# Mutating a nanobody against a fibronectin type III domain protein

The target was a fibronectin type III domain protein from Strongyloidea nematodes, possibly one domain of a longer chain.

Target: MTIQDNTSHYVPSPVRGLRAHPMNPRDSEEKAIVHLIWRRPRRPNGKLLKYVIEYCRTENGRVVEKDCPKQEVDADRTQIRLSGLEFETPYRFILRAQTSAGEGDPNSADATTLPEVVAAAGWRFGD

Starting nanobody: QVQLQESGGGLVQPGGSLRLSCAASGTISILSILGWYRQAPGKERELVASILIEEFASYAESVEGRFTISRDNVKNTLYLQMNSLKPEDTAMYYCRDEDTNSWGQGTQVTVSS

Predicted structure:
């Protein structure tokens, strides 16, 4: 008998306070960067194993990609620098925590990556 | 290869304060996310606080309002100011460069009367 833990045990609640900050890359050869920062779920409902970030291009506030890229993050982190994004592009970042019960409820943040510009003055964060 | 060295741990009474430092040798990117982690005997290592540049800090709920992470990118040093210490804060404290997954050796903090 397999104990089914997804309907009898809740998945993690959403991460809290998810924010996305566009950043200039340090090298002009790199693609765009977004910094994501969040707090752990209020109710993990189990041992957190990882976070999964889905990042989708948007137009007029709607996702326009059929299959969005994903990146995993160790469960012991609450910030990450997400690189390899297209410049001047609006994205939706969708973050879920995951336990053995499955992926938790999502939280999302939108940000538009910065233009490709060779900055002489160091790093800047988007508005 | 980055090497990290923690200092500032010790024995302190409940309600006391300590300031941990983490000095880095070698190159740390200003975009590296740096963190303080702790591990008490018999428990898993847990994140205490992390910071990007000198601005974006995140804290574990158990320390929010009592601990302050900060970073001096000129001195290449990470700090943890720990106020209102409780016995539950007793642990080995480690600094980490999260982008390179580099860890220090740890500094012991013991809070007891």
């Amino acid at each position: 008998m397999t104990i089914q833990d997804n309907t009898s045990h809740y998945v993690p609640s959403p991460v809290r306070g998810l924010r996305a900050h566009p950043m200039n890359p340090r090298d002009s050869e790199e693609k765009a960067i977004v910094h994501l920062i969040w707090r752990r779920p209020r109710r993990p409902n189990g041992k957190l194993l990882k976070y999964v970030i889905e990042y989708c291009r948007t137009e007029n506030g709607r996702v326009v990609e059929k299959d969005c890229p994903k990146q995993e993050v160790d469960a012991d982190r609450t910030q990450i620098r997400l690189s390899g994004l297209e410049f001047e592009t609006p994205y939706r970042f969708i973050l879920r925590a995951q336990t053995s019960a499955g992926e938790g409820d999502p939280n999302s943040a939108d940000a538009t990556t910065l233009p490709e510009v060779v900055a002489a003055a160091g790093w800047r964060f988007g508005d | 290869q980055v090497q990290l060295q923690e200092s500032g741990g010790g024995l302190v009474q409940p309600g006391g304060s300590l300031r941990l430092s983490c000095a880095a040798s070698g190159t740390i990117s200003i975009l590296s996310i740096l963190g303080w982690y702790r591990q008490a005997p018999g428990k898993e290592r847990e994140l205490v606080a992390s910071i990007l540049i000198e601005e974006f800090a995140s804290y574990a709920e158990s320390v929010e309002g009592r601990f302050t992470i900060s970073r001096d990118n000129v001195k290449n040093t990470l700090y943890l100011q720990m106020n209102s210490l409780k016995p539950e804060d007793t642990a080995m404290y480690y600094c980490r460069d999260e982008d390179t997954n580099s860890w220090g050796q740890g500094t012991q903090v013991t809070v007891s009367s």

The site covered strands carrying target H21, M23, H35, I37 and Q79 to R81, along with arginine-rich loops that also held the acidic D76. Numbering runs sequentially along each chain, not by an antibody scheme. All structures and binding effects here are predictions, not experimental findings.

## Variant 1

I33->H and D99->I were made in the starting nanobody, the initial running best. In CDR1, I33 had rested against target Q79 and I80; in CDR3, D99 had formed salt bridges with target R77 and R81. Predicted call: far worse. No reliable pose emerged, and neither mutation could be blamed separately.

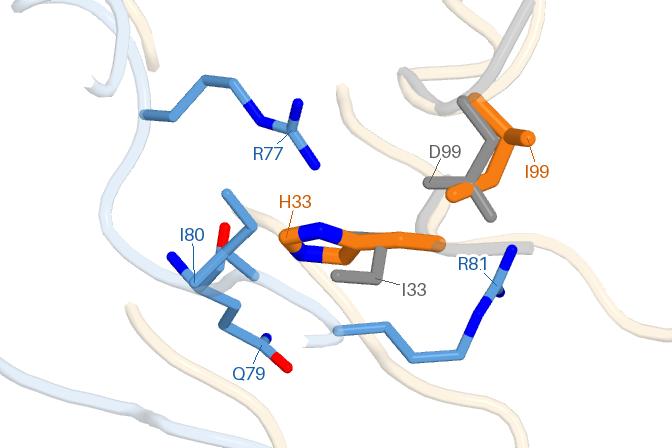
I33->H and D99->I overlaid on the earlier pose, with old side chains gray, new ones orange, and target R77, Q79, I80 and R81 blue. These views use one predicted model apiece and draw its polar contacts as dashes; the description keeps to bonds found in a majority of the models.

## Variant 2

L52->V and F56->H changed CDR2. L52 had touched target M23 and H35, while F56 had met H21, H35 and F125, with a backbone hydrogen bond to Q79. Bearing both, the binder was predicted to bind much less strongly. Its placement became uncertain, perhaps through loss of hydrophobic cover over the strands.

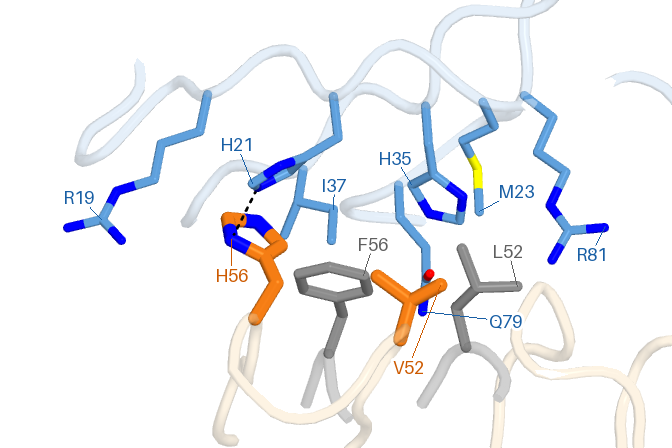
L52->V and F56->H beside target H21, M23, H35 and I37.

## Variant 3

S50->M and F56->P replaced CDR2 residues that both made backbone hydrogen bonds to target Q79, which S50 also bonded through its side chain. Bottom line: far poorer predicted binding. The complex was left unresolved. Methionine lacks a hydroxyl and proline a backbone NH, so either could have disturbed this pairing.

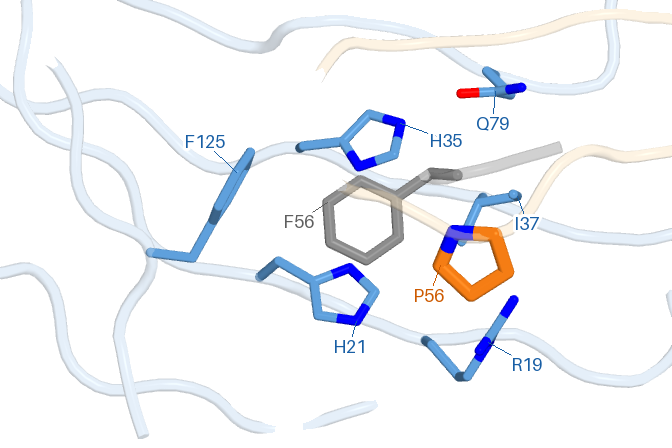
F56->P overlaid on the earlier pose near target H21, H35, Q79 and F125.

## Variant 4

L31->F altered a CDR1 residue that lay against target W123 and made a backbone hydrogen bond to R81. The computed outcome, against the running best, was a large loss. There was no trustworthy structure to explain why.

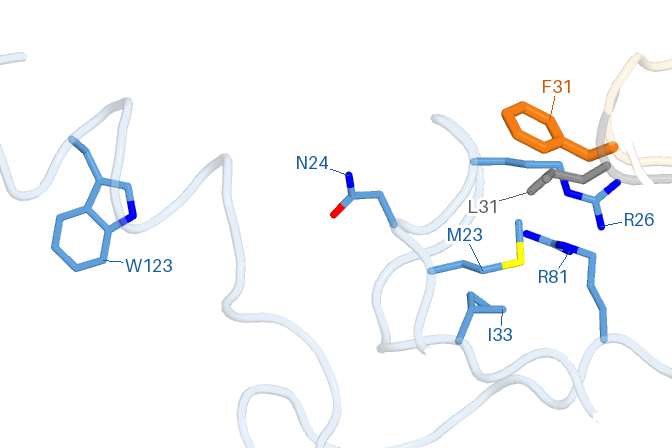
L31->F with target M23, R26, R81 and W123.

## Variant 5

I33->F put a ring where isoleucine had contacted target Q79 and I80. For this mutation, predicted binding was much lower. The binder could not be placed confidently; the ring may have fitted poorly against the strand.

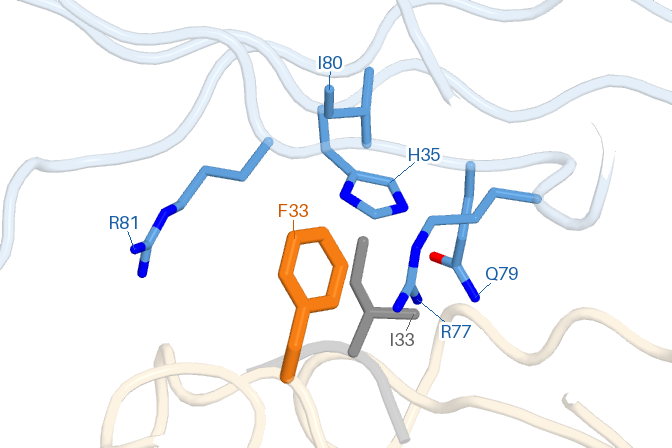
I33->F near target H35, Q79 and I80.

## Variant 6

S50->Q lengthened the side chain that hydrogen-bonded to target Q79. Predicted call: far worse. No dependable pose resulted, suggesting that polarity could not substitute for serine's short reach.

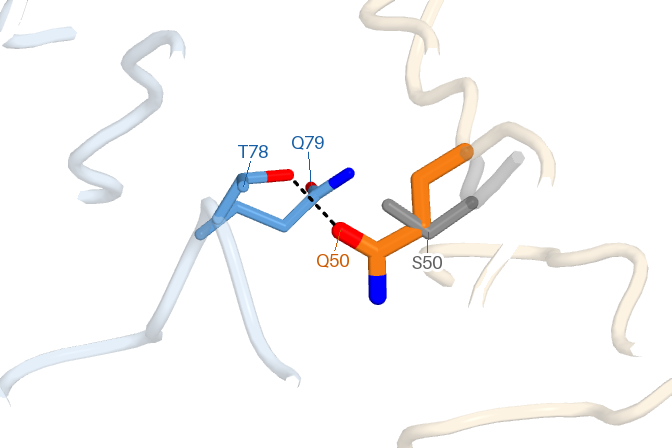
S50->Q beside target T78 and Q79.

## Variant 7

I33->A trimmed the side chain facing target Q79 and I80. S58->Y replaced a CDR2 serine that touched target I37 and hydrogen-bonded to T78 and the W38 backbone. With this pair, the binder was expected to bind less strongly. Its orientation was unclear; lost packing or crowding could have contributed.

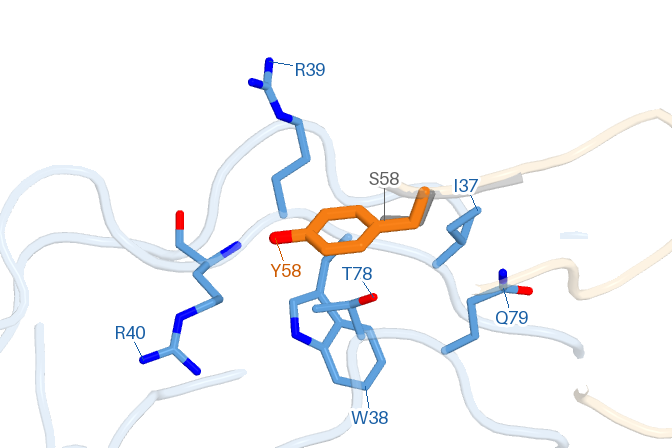
S58->Y overlaid on the earlier pose near target I37, W38 and T78.

## Variant 8

S50->H exchanged the hydroxyl bonded to target Q79 for an imidazole. Bottom line: much poorer modelled binding. No convincing arrangement appeared, consistent with limited room beside the target strand.

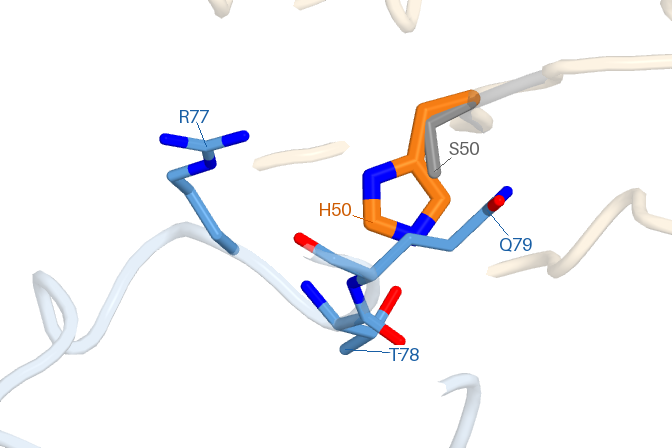
S50->H overlaid on the earlier pose near target R77, T78 and Q79.

## Variant 9

I51->L changed a CDR2 residue that only grazed target Q79, and D99->W removed the carboxylate paired with target R77 and R81. Relative to the running best, the prediction was a heavy loss. New contacts could not be assigned. The missing charge was a plausible cause, though not isolated here.

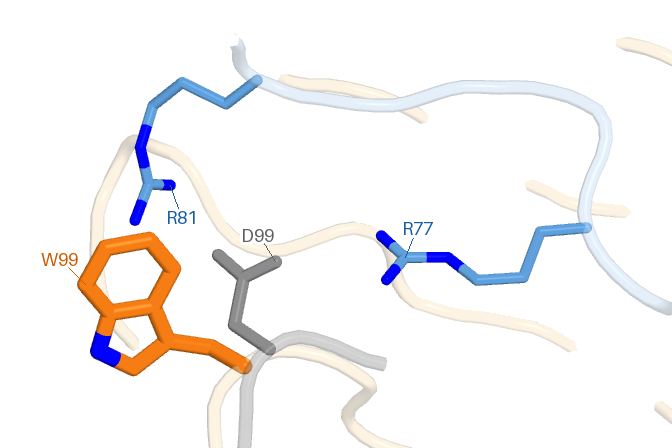
D99->W overlaid on the earlier pose near target R77 and R81.

## Variant 10

E98->W replaced a CDR3 glutamate that lay along target R77 and formed a salt bridge with it. Computed binding was lower. Tryptophan touched target D74 and R77, but its bulky ring apparently did not compensate for the lost polar interaction.

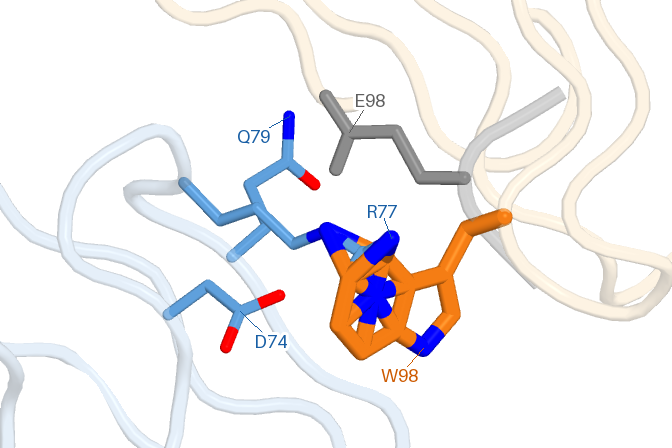
E98->W with target D74, R77 and Q79.

## Variant 11

D99->Y, on its own, removed the acid bridging target R77 and R81. Predicted call: far worse. The binding geometry was uncertain, and the result supported the inference that these arginines favored a small, negative partner here.

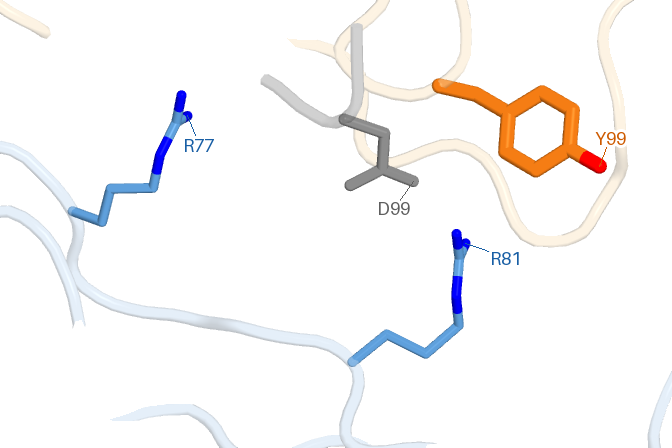
D99->Y beside target R77 and R81.

## Variant 12

L31->Y changed the residue contacting target R81 and W123, while A57->P changed a CDR2 residue that brushed target I37 and Q79. Carrying both, the binder was predicted to bind far less strongly. No credible complex formed in the model. Tyrosine may have fitted badly, or proline may have distorted CDR2.

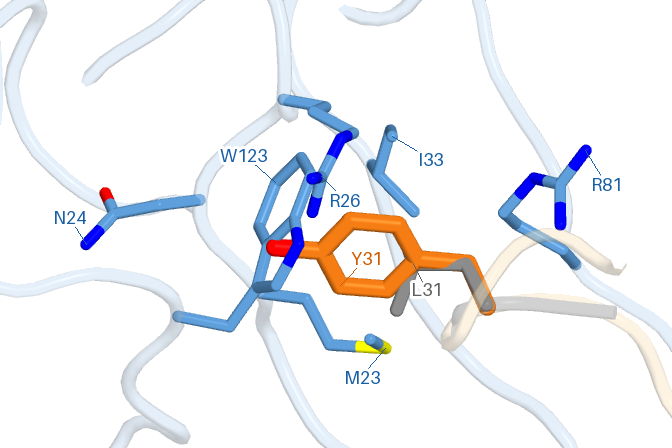
L31->Y overlaid on the earlier pose near target R26, R81 and W123.

## Variant 13

S58->R placed a long cation where serine had met target I37, W38 and T78. Bottom line: far poorer expected binding. The pose was unreliable; arginine probably could not reproduce serine's close hydrogen bonds, and it added positive charge near a basic loop.

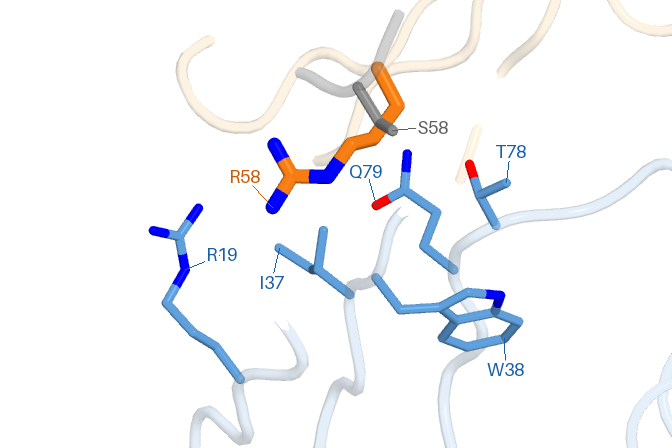
S58->R with target R19, I37, W38 and T78.

## Variant 14

I33->L reshaped the side chain against target Q79 and I80, and E98->V removed a salt bridge to target R77. Compared with the running best, the modelled outcome was a large loss. Placement was doubtful, and either the altered branching or the lost polarity might have mattered.

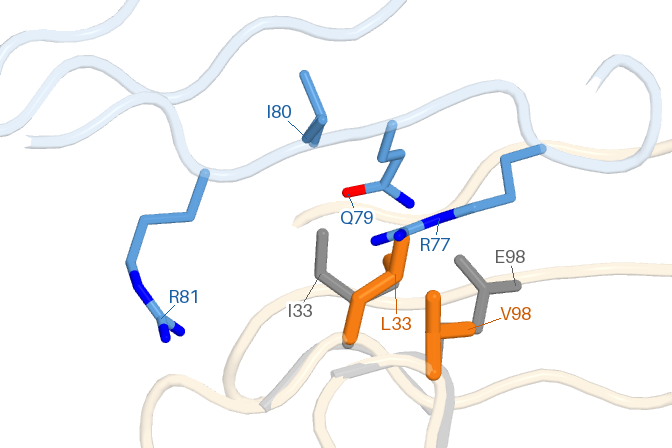
I33->L and E98->V overlaid on the earlier pose near target R77, Q79 and I80.

## Variant 15

L31->W enlarged the residue contacting target R81 and W123, while F56->L removed the ring against target H21, H35 and F125. For this pair, predicted binding was much higher, and the variant became the running best.

W31 lay against target M23, R26 and R81, without the former backbone bond or W123 contact. L56 touched target H21, H35 and I37 and kept its backbone bond to Q79, while binder I33 gained contact with target H35. The broad indole may have suited the methionine and arginines, and leucine the strand surface, but neither mutation was tested alone.

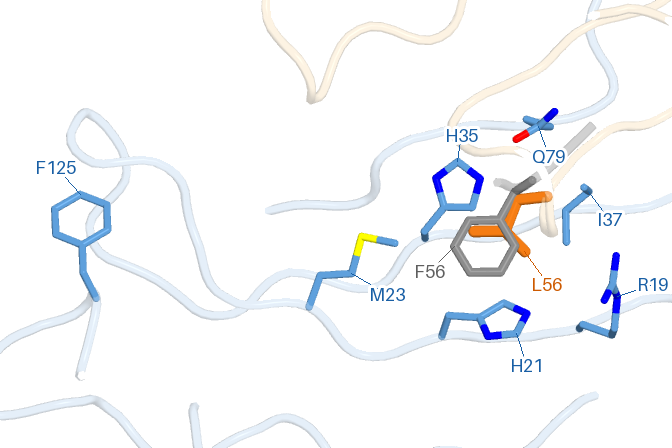
F56->L among target H21, H35, I37, Q79 and F125.

## Variant 16

W31->Q removed the indole from target M23, R26 and R81, and R96->S removed a CDR3 salt bridge to target D76. Predicted call: far worse. No pose could be trusted; the lost packing, the lost charge pair or both could have been responsible.

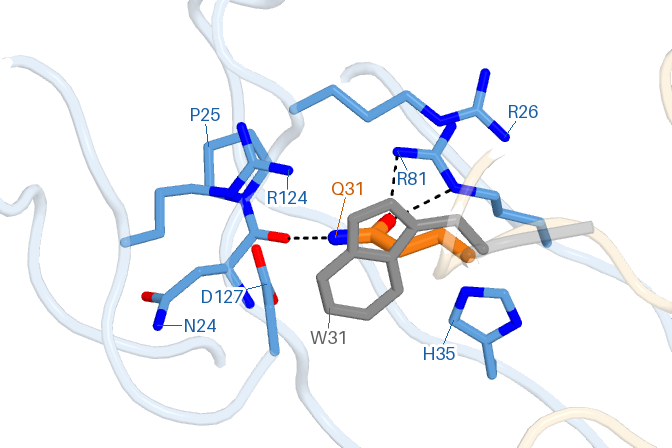
W31->Q near target R26, H35 and R81.

## Variant 17

E98->Q neutralized the glutamate paired with target R77. Bearing this mutation, the binder was predicted to bind more strongly, and Q98 joined W31 and L56 in the running best.

Glutamine stayed against target R77, with a hydrogen bond replacing the salt bridge, and binder L47 regained contact with that arginine. A slim polar side chain thus seemed more useful here than charge itself.

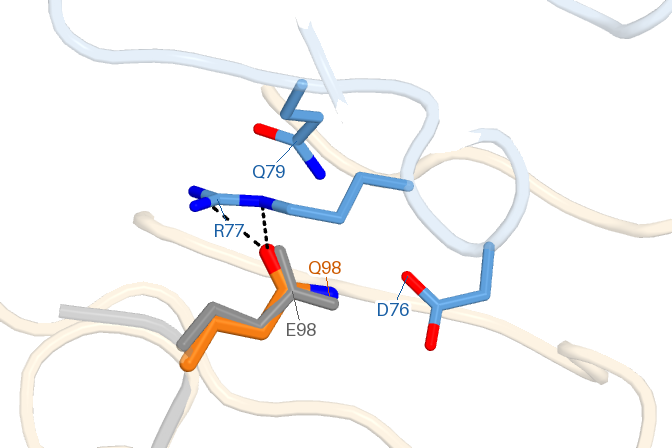
E98->Q with target D76, R77 and Q79.

## Variant 18

L52->N put an amide where leucine had covered target M23 and H35, and Q98->D replaced the glutamine bonded to target R77. Bottom line: much poorer predicted binding.

N52 touched and hydrogen-bonded to target H35, D98 formed a salt bridge with R77, and binder S50 gained packing against Q79. However, position 52 lost target M23, and binder L56 lost target H35 and I37. The new polar bonds probably did not repay the lost hydrophobic packing, although the mutations were not separated.

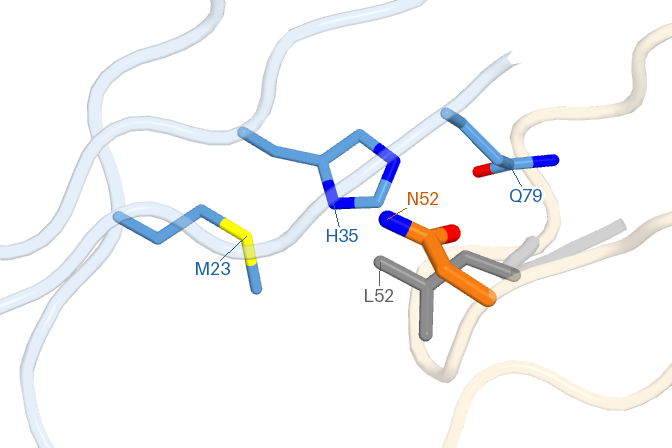
L52->N beside target M23, H35 and Q79.

## Variant 19

S50->K introduced a long, charged side chain where serine had bonded to target Q79. Against the running best, the computed outcome was a large loss. The binder had no well-defined placement, again suggesting too little room at this position.

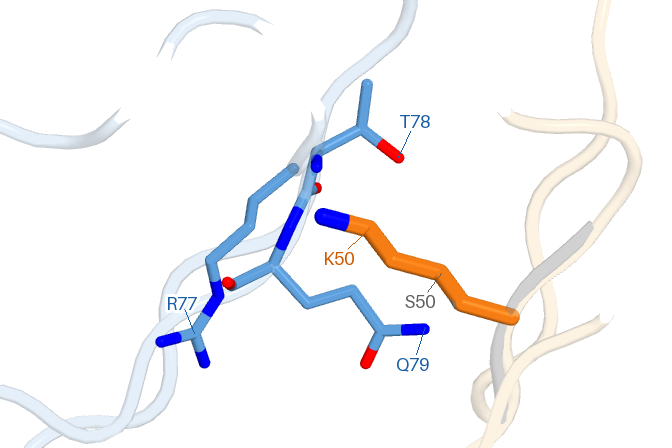
S50->K overlaid on the earlier pose near target R77, T78 and Q79.

## The resulting design

Variant 17, carrying L31->W, F56->L and E98->Q, was the overall best. It was predicted to bind far better than the starting nanobody, with a confidently modelled interface.

Final sequence: QVQLQESGGGLVQPGGSLRLSCAASGTISIWSILGWYRQAPGKERELVASILIEELASYAESVEGRFTISRDNVKNTLYLQMNSLKPEDTAMYYCRDQDTNSWGQGTQVTVSS

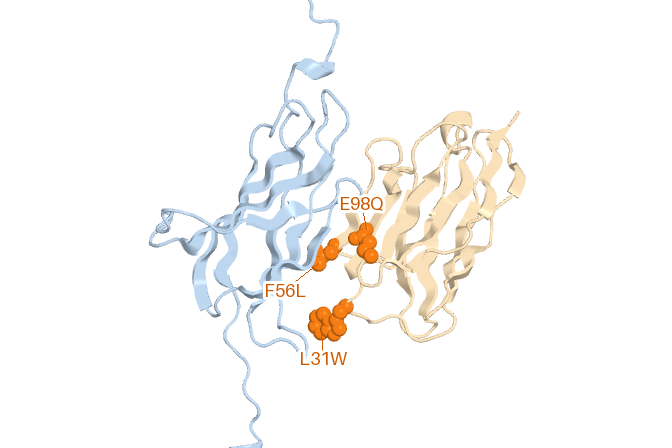
The whole final complex, with the target pale blue, the binder pale orange and side chains differing from the start as orange spheres.

## What the predictions favored

At the center, the predictions favored small hydroxyl side chains: binder S50 against target Q79, and S58 against target T78 and W38. Around them, they favored aliphatic I33, L52 and L56 over the target strands, with W31 against target R26 and R81. The benefit of W31 and L56 was seen only jointly.

In CDR3, neutral Q98 was the preferred partner for target R77 at its position, and R96 paired with target D76. Every variant replacing D99 fared much worse, although its starting salt bridges were absent from the final model. The framework also contributed, untested by mutation: Y37 and L47 met the target's D76 to T78 loop, while E44, E61 and E64 paired with its basic loop residues.

The changes to avoid, on these predictions, were larger side chains at binder positions 50 and 58, phenylalanine at 31 or 33, aromatic rings at 98 or 99, and probably any trade of CDR2's hydrophobic packing for polar contacts.